Biochemist: The target is a serralysin from Cyanophyceae, possibly just one domain of it: MTSSLLSILPVVDDVLFDFAQSDSFWANLETAFGTSYDVVKATELRQQWKSRNFSQLPPIEVLSDEVLGTANGAYSSSKNKIYLSASFLNTASSASIINVILEEIGHYVDAQINQVDSAGDEGAIFAELVQGNSLDVATLDALRGENDQTTIIINGESIQVEQADFTGTPGNDNITGTSGDDNISGLDGNDTLSGLGGKR

The starting binder is a nanobody: EVQLVESGGGLVQPGGSLTLSCAASGFKGPIYIAAWYRQAPGKKRELVAGITLAGTASYMDSVKGRFTISRDNAKNSVYLQMNSLRAEDTAVYYCAAAGVGPGGEDYWGQGTLVTVSS

Here is the predicted structure of the unmutated complex.
Amino acid sequence: MTSSLLSILPVVDDVLFDFAQSDSFWANLETAFGTSYDVVKATELRQQWKSRNFSQLPPIEVLSDEVLGTANGAYSSSKNKIYLSASFLNTASSASIINVILEEIGHYVDAQINQVDSAGDEGAIFAELVQGNSLDVATLDALRGENDQTTIIINGESIQVEQADFTGTPGNDNITGTSGDDNISGLDGNDTLSGLGGKR
Amino acid sequence: EVQLVESGGGLVQPGGSLTLSCAASGFKGPIYIAAWYRQAPGKKRELVAGITLAGTASYMDSVKGRFTISRDNAKNSVYLQMNSLRAEDTAVYYCAAAGVGPGGEDYWGQGTLVTVSS
């Protein structure tokens, strides 16, 4: 249900705000997105987040498993939308949902600052780093070798997306659903949320 | 202590050119991100151009094609070549940079005045 997202989205905003404030911002951005990104656009994103302006973040749409398959989330640069699995939202902990949303925001950042999509799962790398986690070389190599691109069909239209699959990410965090499990009850079917792109 | 010192400002006619320089000292390694900002009288400071350590340059729309940011990592220097100058380019220009290590916060120079006047 969207009420659980309403409680989660302010936490996502706080994570992004804290990251934008951090002395590690540029180092972490380079780790996630490489060394050829658009500094002007990256600086604009940082300034937006430092002022708690999240109005440019993509809106979230909740989709059924028939559309997303086994993915927990997806991002489309052509639609500038984040898609989340209804079943994932119904069963996952708040920490897992936050991590997936941050991963999709990472794909959004990549689309904003890079001309060519970064190789691997830059969203997953971003999600770890903005939460203050470190990534060892083996984990970084694994994430950089992933292919998370696919096509989904919404209302008969084929849309290319980058997916987030929490169980398929070889991160160094221990968010496997065993601690801090918060069930998000009541979410079924396709819902559209416009909370990330608006003021909160 | 980290210092950024701008130079190269001055009075120039519309259509003219200037090269701004920013000499950085006190960084323990290379500058990660360098940028030029400008502030016209009565206006907010705005980002004009930025450049990564690898040399990837980016620009605000109003200066694309007229300005070129570059860097010389061996000299720890950043440059802004300004061509086809217009009256609306009149501003104090500031160099900004973020370095390696603790306190990777932005550092600022004192500014150099560019006046474009017919």
């Amino acid at each position: 249900m969207t009420s659980s997202l309403l409680s989660i989205l302010p936490v996502v905003d706080d994570v992004l705000f804290d990251f934008a404030q951090s002395d590690s911002f540029w180092a972490n951005l380079e780790t996630a997105f490489g060394t050829s990104y658009d500094v002007v656009k990256a600086t604009e994103l940082r300034q937006q987040w430092k002022s708690r302006n999240f109005s440019q973040l993509p809106p979230i749409e909740v989709l059924s498993d028939e559309v997303l398959g086994t993915a927990n989330g997806a991002y489309s640069s052509s639609k500038n939308k984040i898609y989340l699995s209804a079943s994932f939202l119904n069963t996952a902990s708040s920490a897992s949902i936050i991590n997936v949303i941050l991963e999709e925001i990472g794909h959004y950042v990549d689309a904003q600052i890079n001309q060519v999509d970064s190789a691997g799962d830059e969203g997953a790398i971003f999600a770890e780093l903005v939460q203050g986690n470190s990534l060892d070389v083996a984990t970084l190599d694994a994430l950089r070798g992933e292919n998370d691109q696919t096509t989904i069909i919404i209302n008969g239209e084929s849309i290319q997306v980058e997916q987030a699959d929490f169980t398929g990410t070889p991160g160094n965090d221990n968010i496997t659903g065993t601690s801090g499990d918060d069930n998000i009850s009541g979410l079924d079917g396709n819902d559209t949320l416009s909370g990330l792109g608006g003021k909160r | 202590e980290v210092q950024l010192v701008e130079s190269g400002g001055g009075l120039v006619q519309p259509g003219g050119s200037l090269t701004l320089s920013c000499a950085a000292s006190g960084f323990k390694g290379p500058i990660y991100i360098a940028a030029w900002y400008r502030q016209a009288p009565g206006k907010k400071r705005e980002l004009v151009a930025g450049i990564t350590l690898a040399g990837t340059a980016s620009y605000m729309d109003s200066v694309k094609g007229r300005f070129t940011i570059s860097r010389d990592n061996a000299k720890n220097s950043v440059y802004l070549q300004m061509n086809s100058l217009r009256a609306e380019d009149t501003a104090v220009y500031y160099c900004a940079a973020a370095g390696v290590g603790p306190g990777g916060e932005d550092y600022w120079g004192q500014g150099t005045l560019v006046t474009v006047s017919s």

How does it sit?

Structural biologist: All the structures and outcomes here are computed rather than measured, so real binding may differ. The binder's CDR2 follows a target loop, with T52, A54, T56 and S58 covering target T35 through V40. Binder I33 in CDR1 and A98 in CDR3 meet target W26 on a helix. Framework L47 rests against target V40 and T43, and binder D106 forms a salt bridge with target R46.

Biochemist: Binder Y32 only grazes target E30. Does the Y32->I candidate still hold the target as well?

Structural biologist: Yes, and the prediction is even better, so it becomes the baseline. I32 rests against target A27, and binder T52 adds packing with target T35. A compact hydrophobic side chain probably suits this helix surface better than a long phenol.

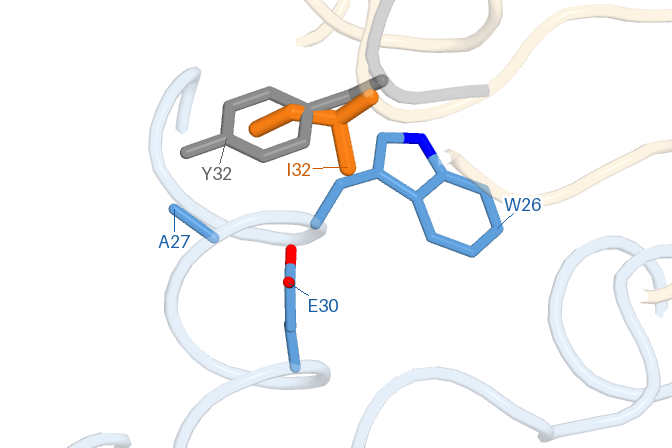
Y32->I near target W26, A27 and E30, with the old side chain gray, the new one orange and target residues blue. In every panel, a dashed line is a polar contact in that particular model; the discussion ignores those that don't recur across predictions.

Biochemist: Binder G50 skims target V39 and V40, and binder G104 skims target D23. Would G50->L + G104->T bind better or worse than the baseline?

Structural biologist: Far worse, by prediction, with no reliable placement on the target. Either glycine may provide clearance or backbone freedom, but this pair cannot separate their effects.

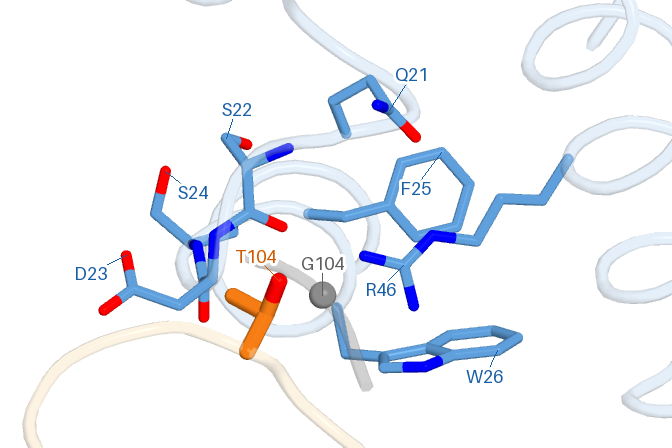
G104->T laid onto the earlier pose, near target D23, W26 and R46.

Biochemist: Binder I33 nestles against target W26, Y37 and V39, while binder G104 hardly reaches target D23. Is binding better with I33->Y + G104->F?

Structural biologist: No, it is predicted to be much worse, and no dependable binding mode emerges. Either aromatic ring could be too bulky for its site.

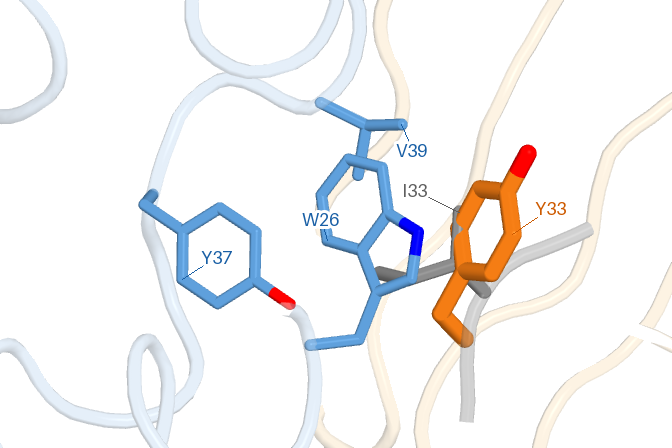
I33->Y with target W26, Y37 and V39.

Biochemist: Binder T52 hydrogen-bonds to the backbone of target T35 and leans on target T35 and Y37. Would you expect T52->Y to help?

Structural biologist: No, I would expect it to hinder engagement severely. The placement is too uncertain to read contacts, but tyrosine's hydroxyl probably sits too far out to replace threonine's hydrogen bond.

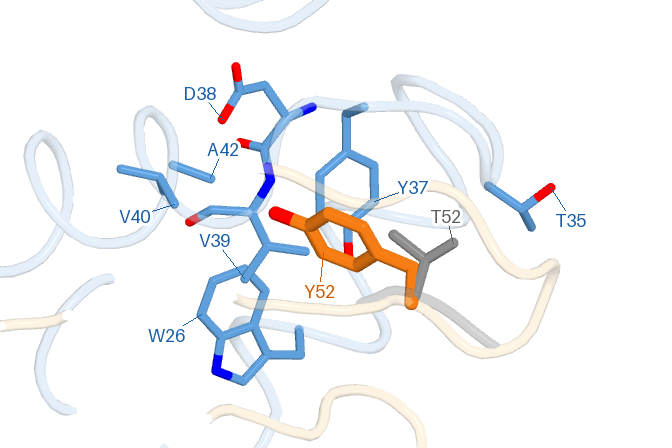
T52->Y laid onto the earlier pose, near target T35, Y37 and V39.

Biochemist: Back to binder I33, against target W26, Y37 and V39. True or false: I33->V strengthens binding.

Structural biologist: True, predicted binding improves, and the mutation joins Y32->I in the baseline. V33 keeps target W26 and V39 but gives up Y37. Being one carbon smaller, it may fit this hydrophobic patch more comfortably.

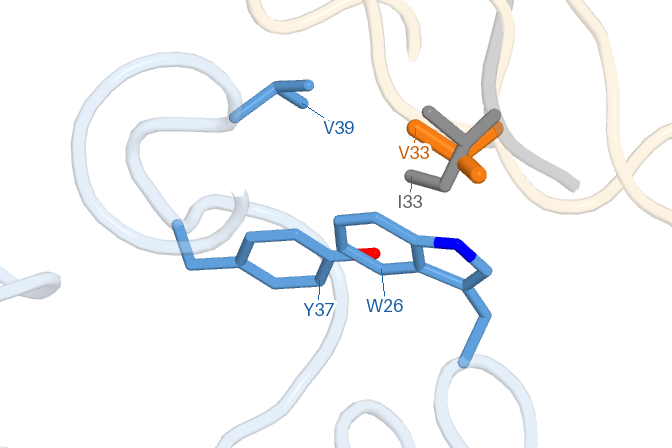
I33->V with target W26, Y37 and V39.

Biochemist: Binder S58 hydrogen-bonds to target D38 and the backbone of V39 and V40, and binder D106 pairs with target R46. Does S58->R + D106->S hold on as well as the baseline?

Structural biologist: No, it is predicted to hold far less well, without a trustworthy pose. Arginine probably cannot reproduce serine's close hydrogen bonds, and serine cannot form a salt bridge. Either loss could be responsible.

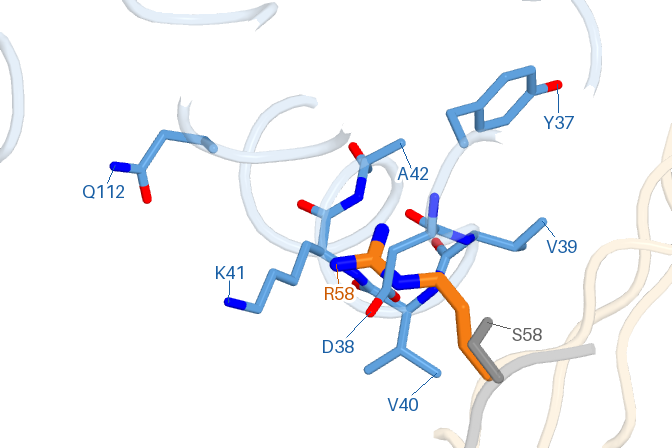
S58->R laid onto the earlier pose, near target D38, V39 and V40.

Biochemist: With V33 in the binder, T52 still contacts target T35 and Y37. Would T52->Y be better or worse on this baseline?

Structural biologist: Again far worse in the prediction, with no convincing placement. Trimming binder position 33 does not seem to make room for this ring.

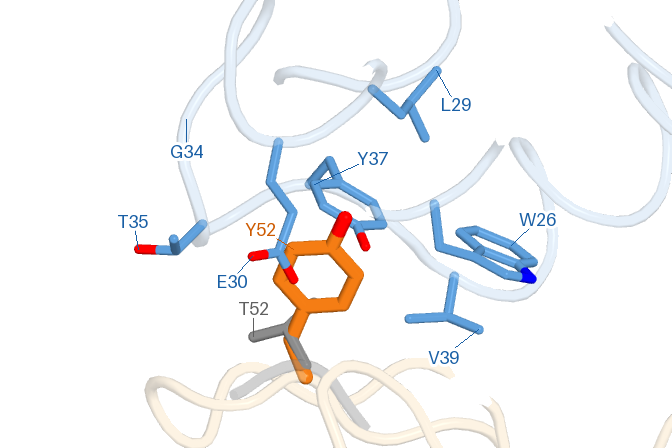
T52->Y laid onto the earlier pose, near target W26, T35 and Y37.

Biochemist: Binder G50 makes only glancing contact with target V39 and V40. Is binding better with G50->P?

Structural biologist: No, modelled binding is much worse, and the pose is uncertain. Proline adds bulk, restricts the backbone and removes an amide hydrogen, any of which might disturb the start of CDR2.

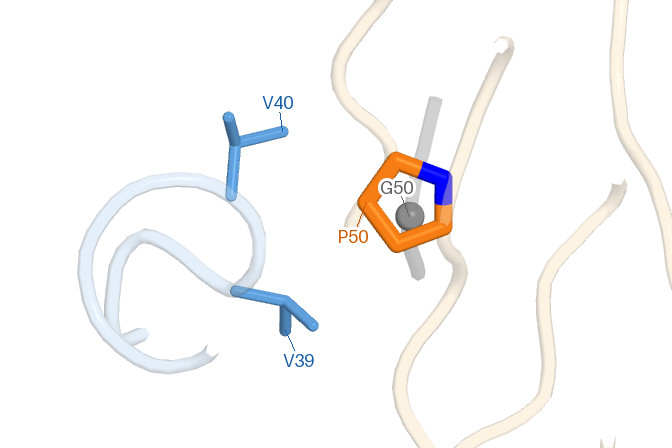
G50->P with target V39 and V40.

Biochemist: Binder T56 touches target S36, and binder G103 brushes target D23. Would you expect T56->Y + G103->D to help?

Structural biologist: Yes, the pair is predicted to help, and both enter the baseline. Y56 spans target S36, Y37 and D38, while D103 makes no lasting contact. Binder E105 now meets target D23, and binder I32 loses a contact with target E30. The ring's broader coverage of the loop is a plausible reason, though neither mutation is tested alone.

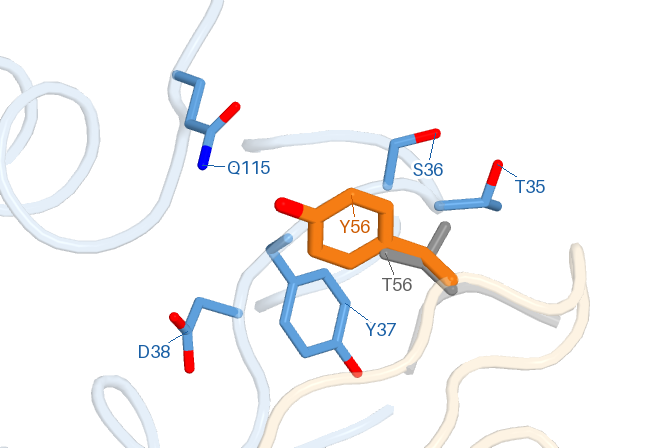
T56->Y with target S36, Y37, D38 and Q115.

Biochemist: Binder A98 sits against target W26. True or false: A98->I strengthens binding.

Structural biologist: False; predicted binding gets much weaker. I98 still touches target W26, but binder I32 loses target W26 and A27, and binder D106 loses a hydrogen bond to that tryptophan. The larger side chain may wedge its neighbours away from the helix.

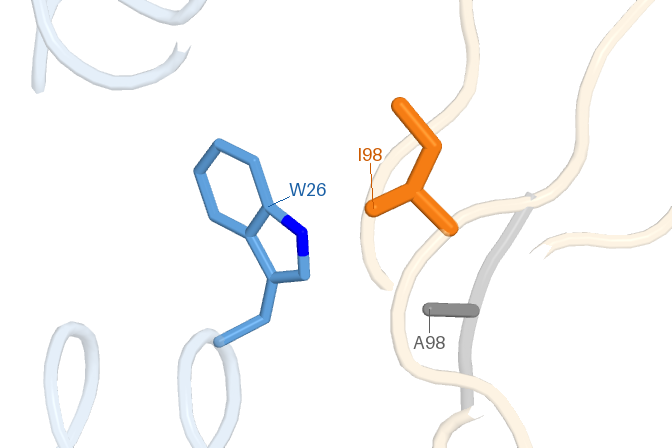
A98->I with target W26.

Biochemist: Binder T52 hydrogen-bonds to the target's T35 backbone, and binder Y56 covers target S36 through D38. Does T52->L + Y56->V hold on as well?

Structural biologist: No, it is predicted to hold less well. L52 touches target T35, S36, Y37 and V39 but lacks the hydrogen bond, and V56 reaches only target S36. Binder A54 also loses target T35, and binder S58 loses its hydrogen bond to target D38. Leucine's extra packing apparently cannot offset the combined losses.

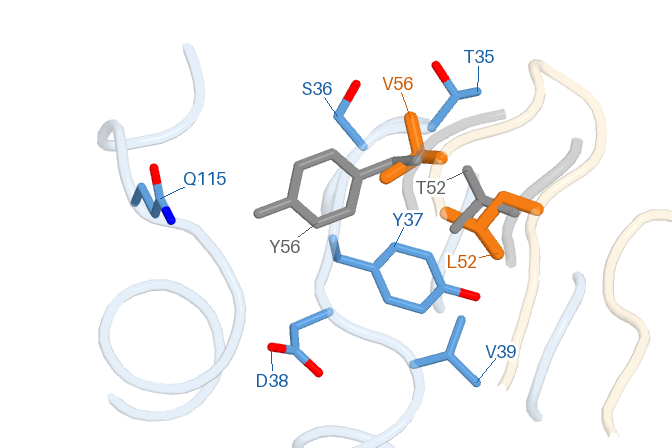
T52->L + Y56->V with target T35 through V39.

Biochemist: Binder A54 lies against target T35. Would A54->N bind better or worse?

Structural biologist: Neither; the prediction is about the same, so the baseline keeps alanine. N54 retains that contact and adds a hydrogen bond to target S36, which may only repay the cost of shedding water.

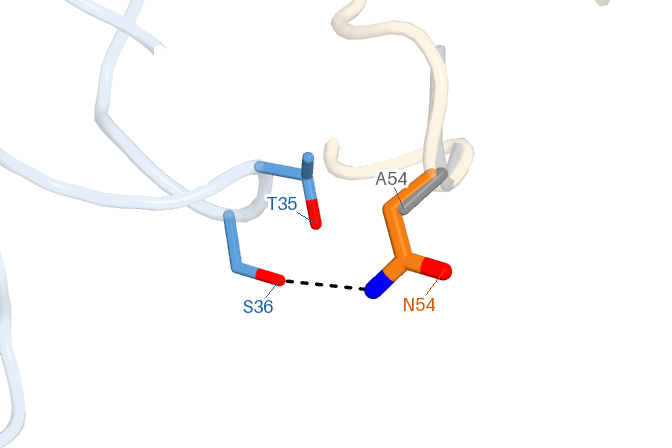
A54->N with target T35 and S36.

Biochemist: Binder I32 rests on target W26 and A27. Is binding better with I32->P?

Structural biologist: No, computed binding is far worse. P32 has no persistent target contact, binder T52 loses its packing with target T35, and binder E105 leaves target D23. Binder G104 gains backbone hydrogen bonds with target Q21 and K50. That suggests proline reshapes CDR1 and shifts how the binder sits.

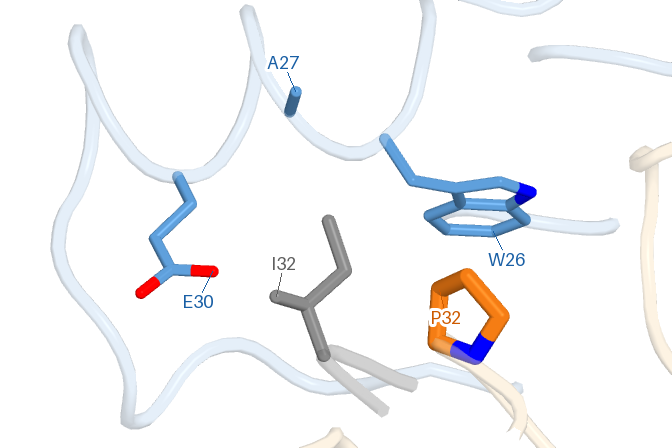
I32->P with target W26, A27 and E30.

Biochemist: Binder V33 fits against target W26 and V39. Would you expect V33->W to help?

Structural biologist: No, it is expected to hinder engagement greatly. W33 keeps both partners, but binder A98 loses target W26. The indole probably overfills the site, consistent with valine outperforming isoleucine.

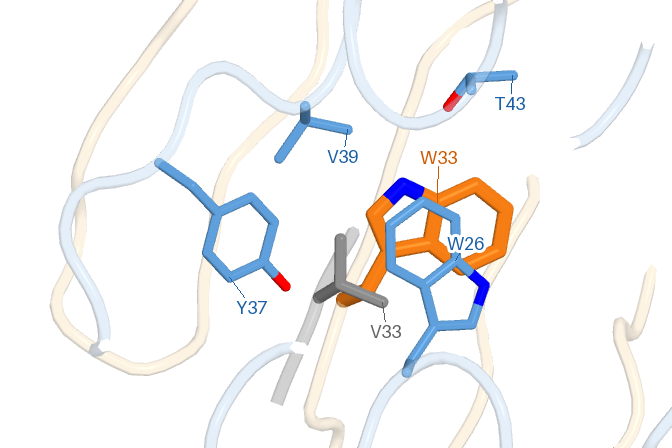
V33->W with target W26, Y37, V39 and T43.

Biochemist: Binder V33 touches target W26 and V39, while binder D106 bonds with target W26 and R46. True or false: V33->Y + D106->Y strengthens binding.

Structural biologist: False; predicted binding is much weaker, with no credible placement. Crowding at binder position 33 and losing the carboxylate at 106 are both plausible causes.

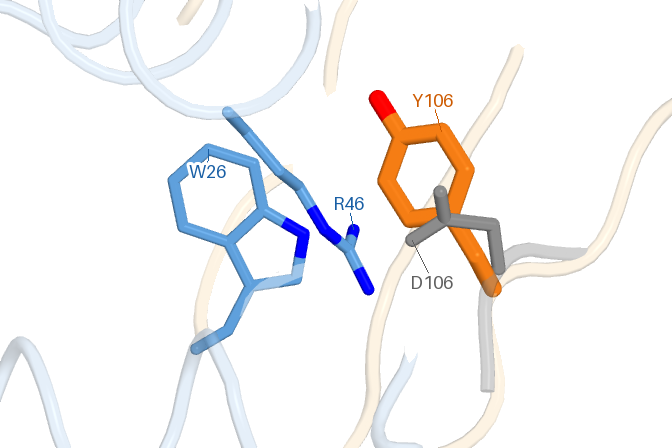
D106->Y laid onto the earlier pose, near target W26 and R46.

Biochemist: Binder G50 just skims target V39 and V40. Does G50->L alone hold on as well as the baseline?

Structural biologist: No, its predicted hold is far poorer, and no reliable pose emerges. Together with the proline result, this suggests the site has little room for a side chain.

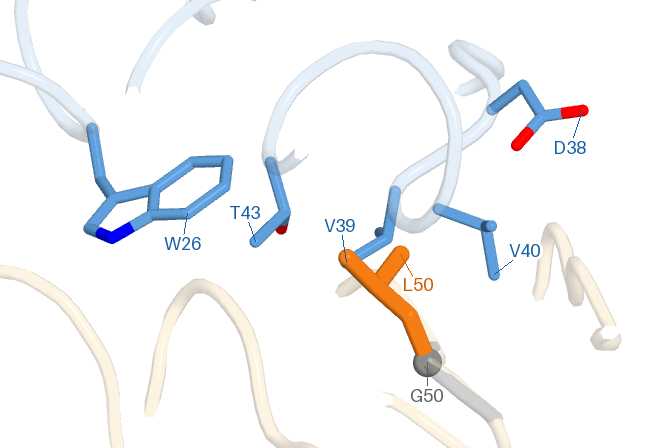
G50->L laid onto the earlier pose, near target V39, V40 and T43.

Biochemist: Which candidate comes out best overall?

Structural biologist: The one carrying Y32->I + I33->V + T56->Y + G103->D. It is predicted to bind far better than the start, with a confidently modelled interface. Its sequence is: EVQLVESGGGLVQPGGSLTLSCAASGFKGPIIVAAWYRQAPGKKRELVAGITLAGYASYMDSVKGRFTISRDNAKNSVYLQMNSLRAEDTAVYYCAAAGVGPDGEDYWGQGTLVTVSS

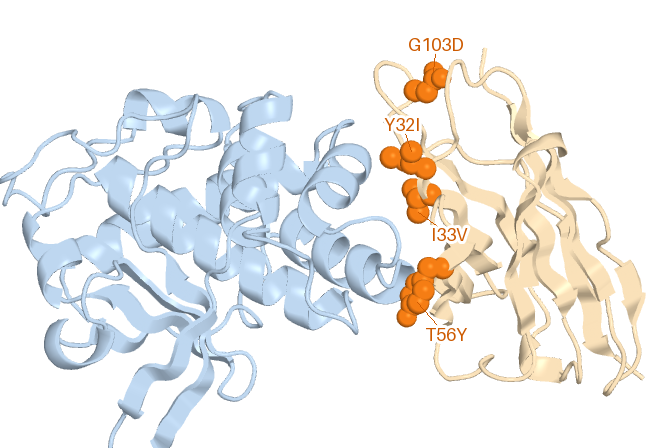
The whole final complex, with the target pale blue, the binder pale orange and side chains that differ from the start as orange spheres.

Biochemist: So what does this target want from a binder?

Structural biologist: Around target W26, the predictions favor modest hydrophobic side chains: isoleucine at binder position 32, valine at 33 and alanine at 98. Binder D106 supplies a carboxylate for target W26 and R46, although its contribution is never isolated.

Along the target stretch from T35 to V40, they favor small hydrogen-bonding side chains, binder T52 and probably S58, with glycine at 50. A broad ring appears to suit binder position 56, with the caveat that it arrives alongside D103. Binder position 54 accepts alanine or asparagine.

They disfavor bulk at binder positions 33, 50, 52 and 98, proline at 32 or 50, and mutations that trade away the existing hydrogen bonds for more hydrophobic contact.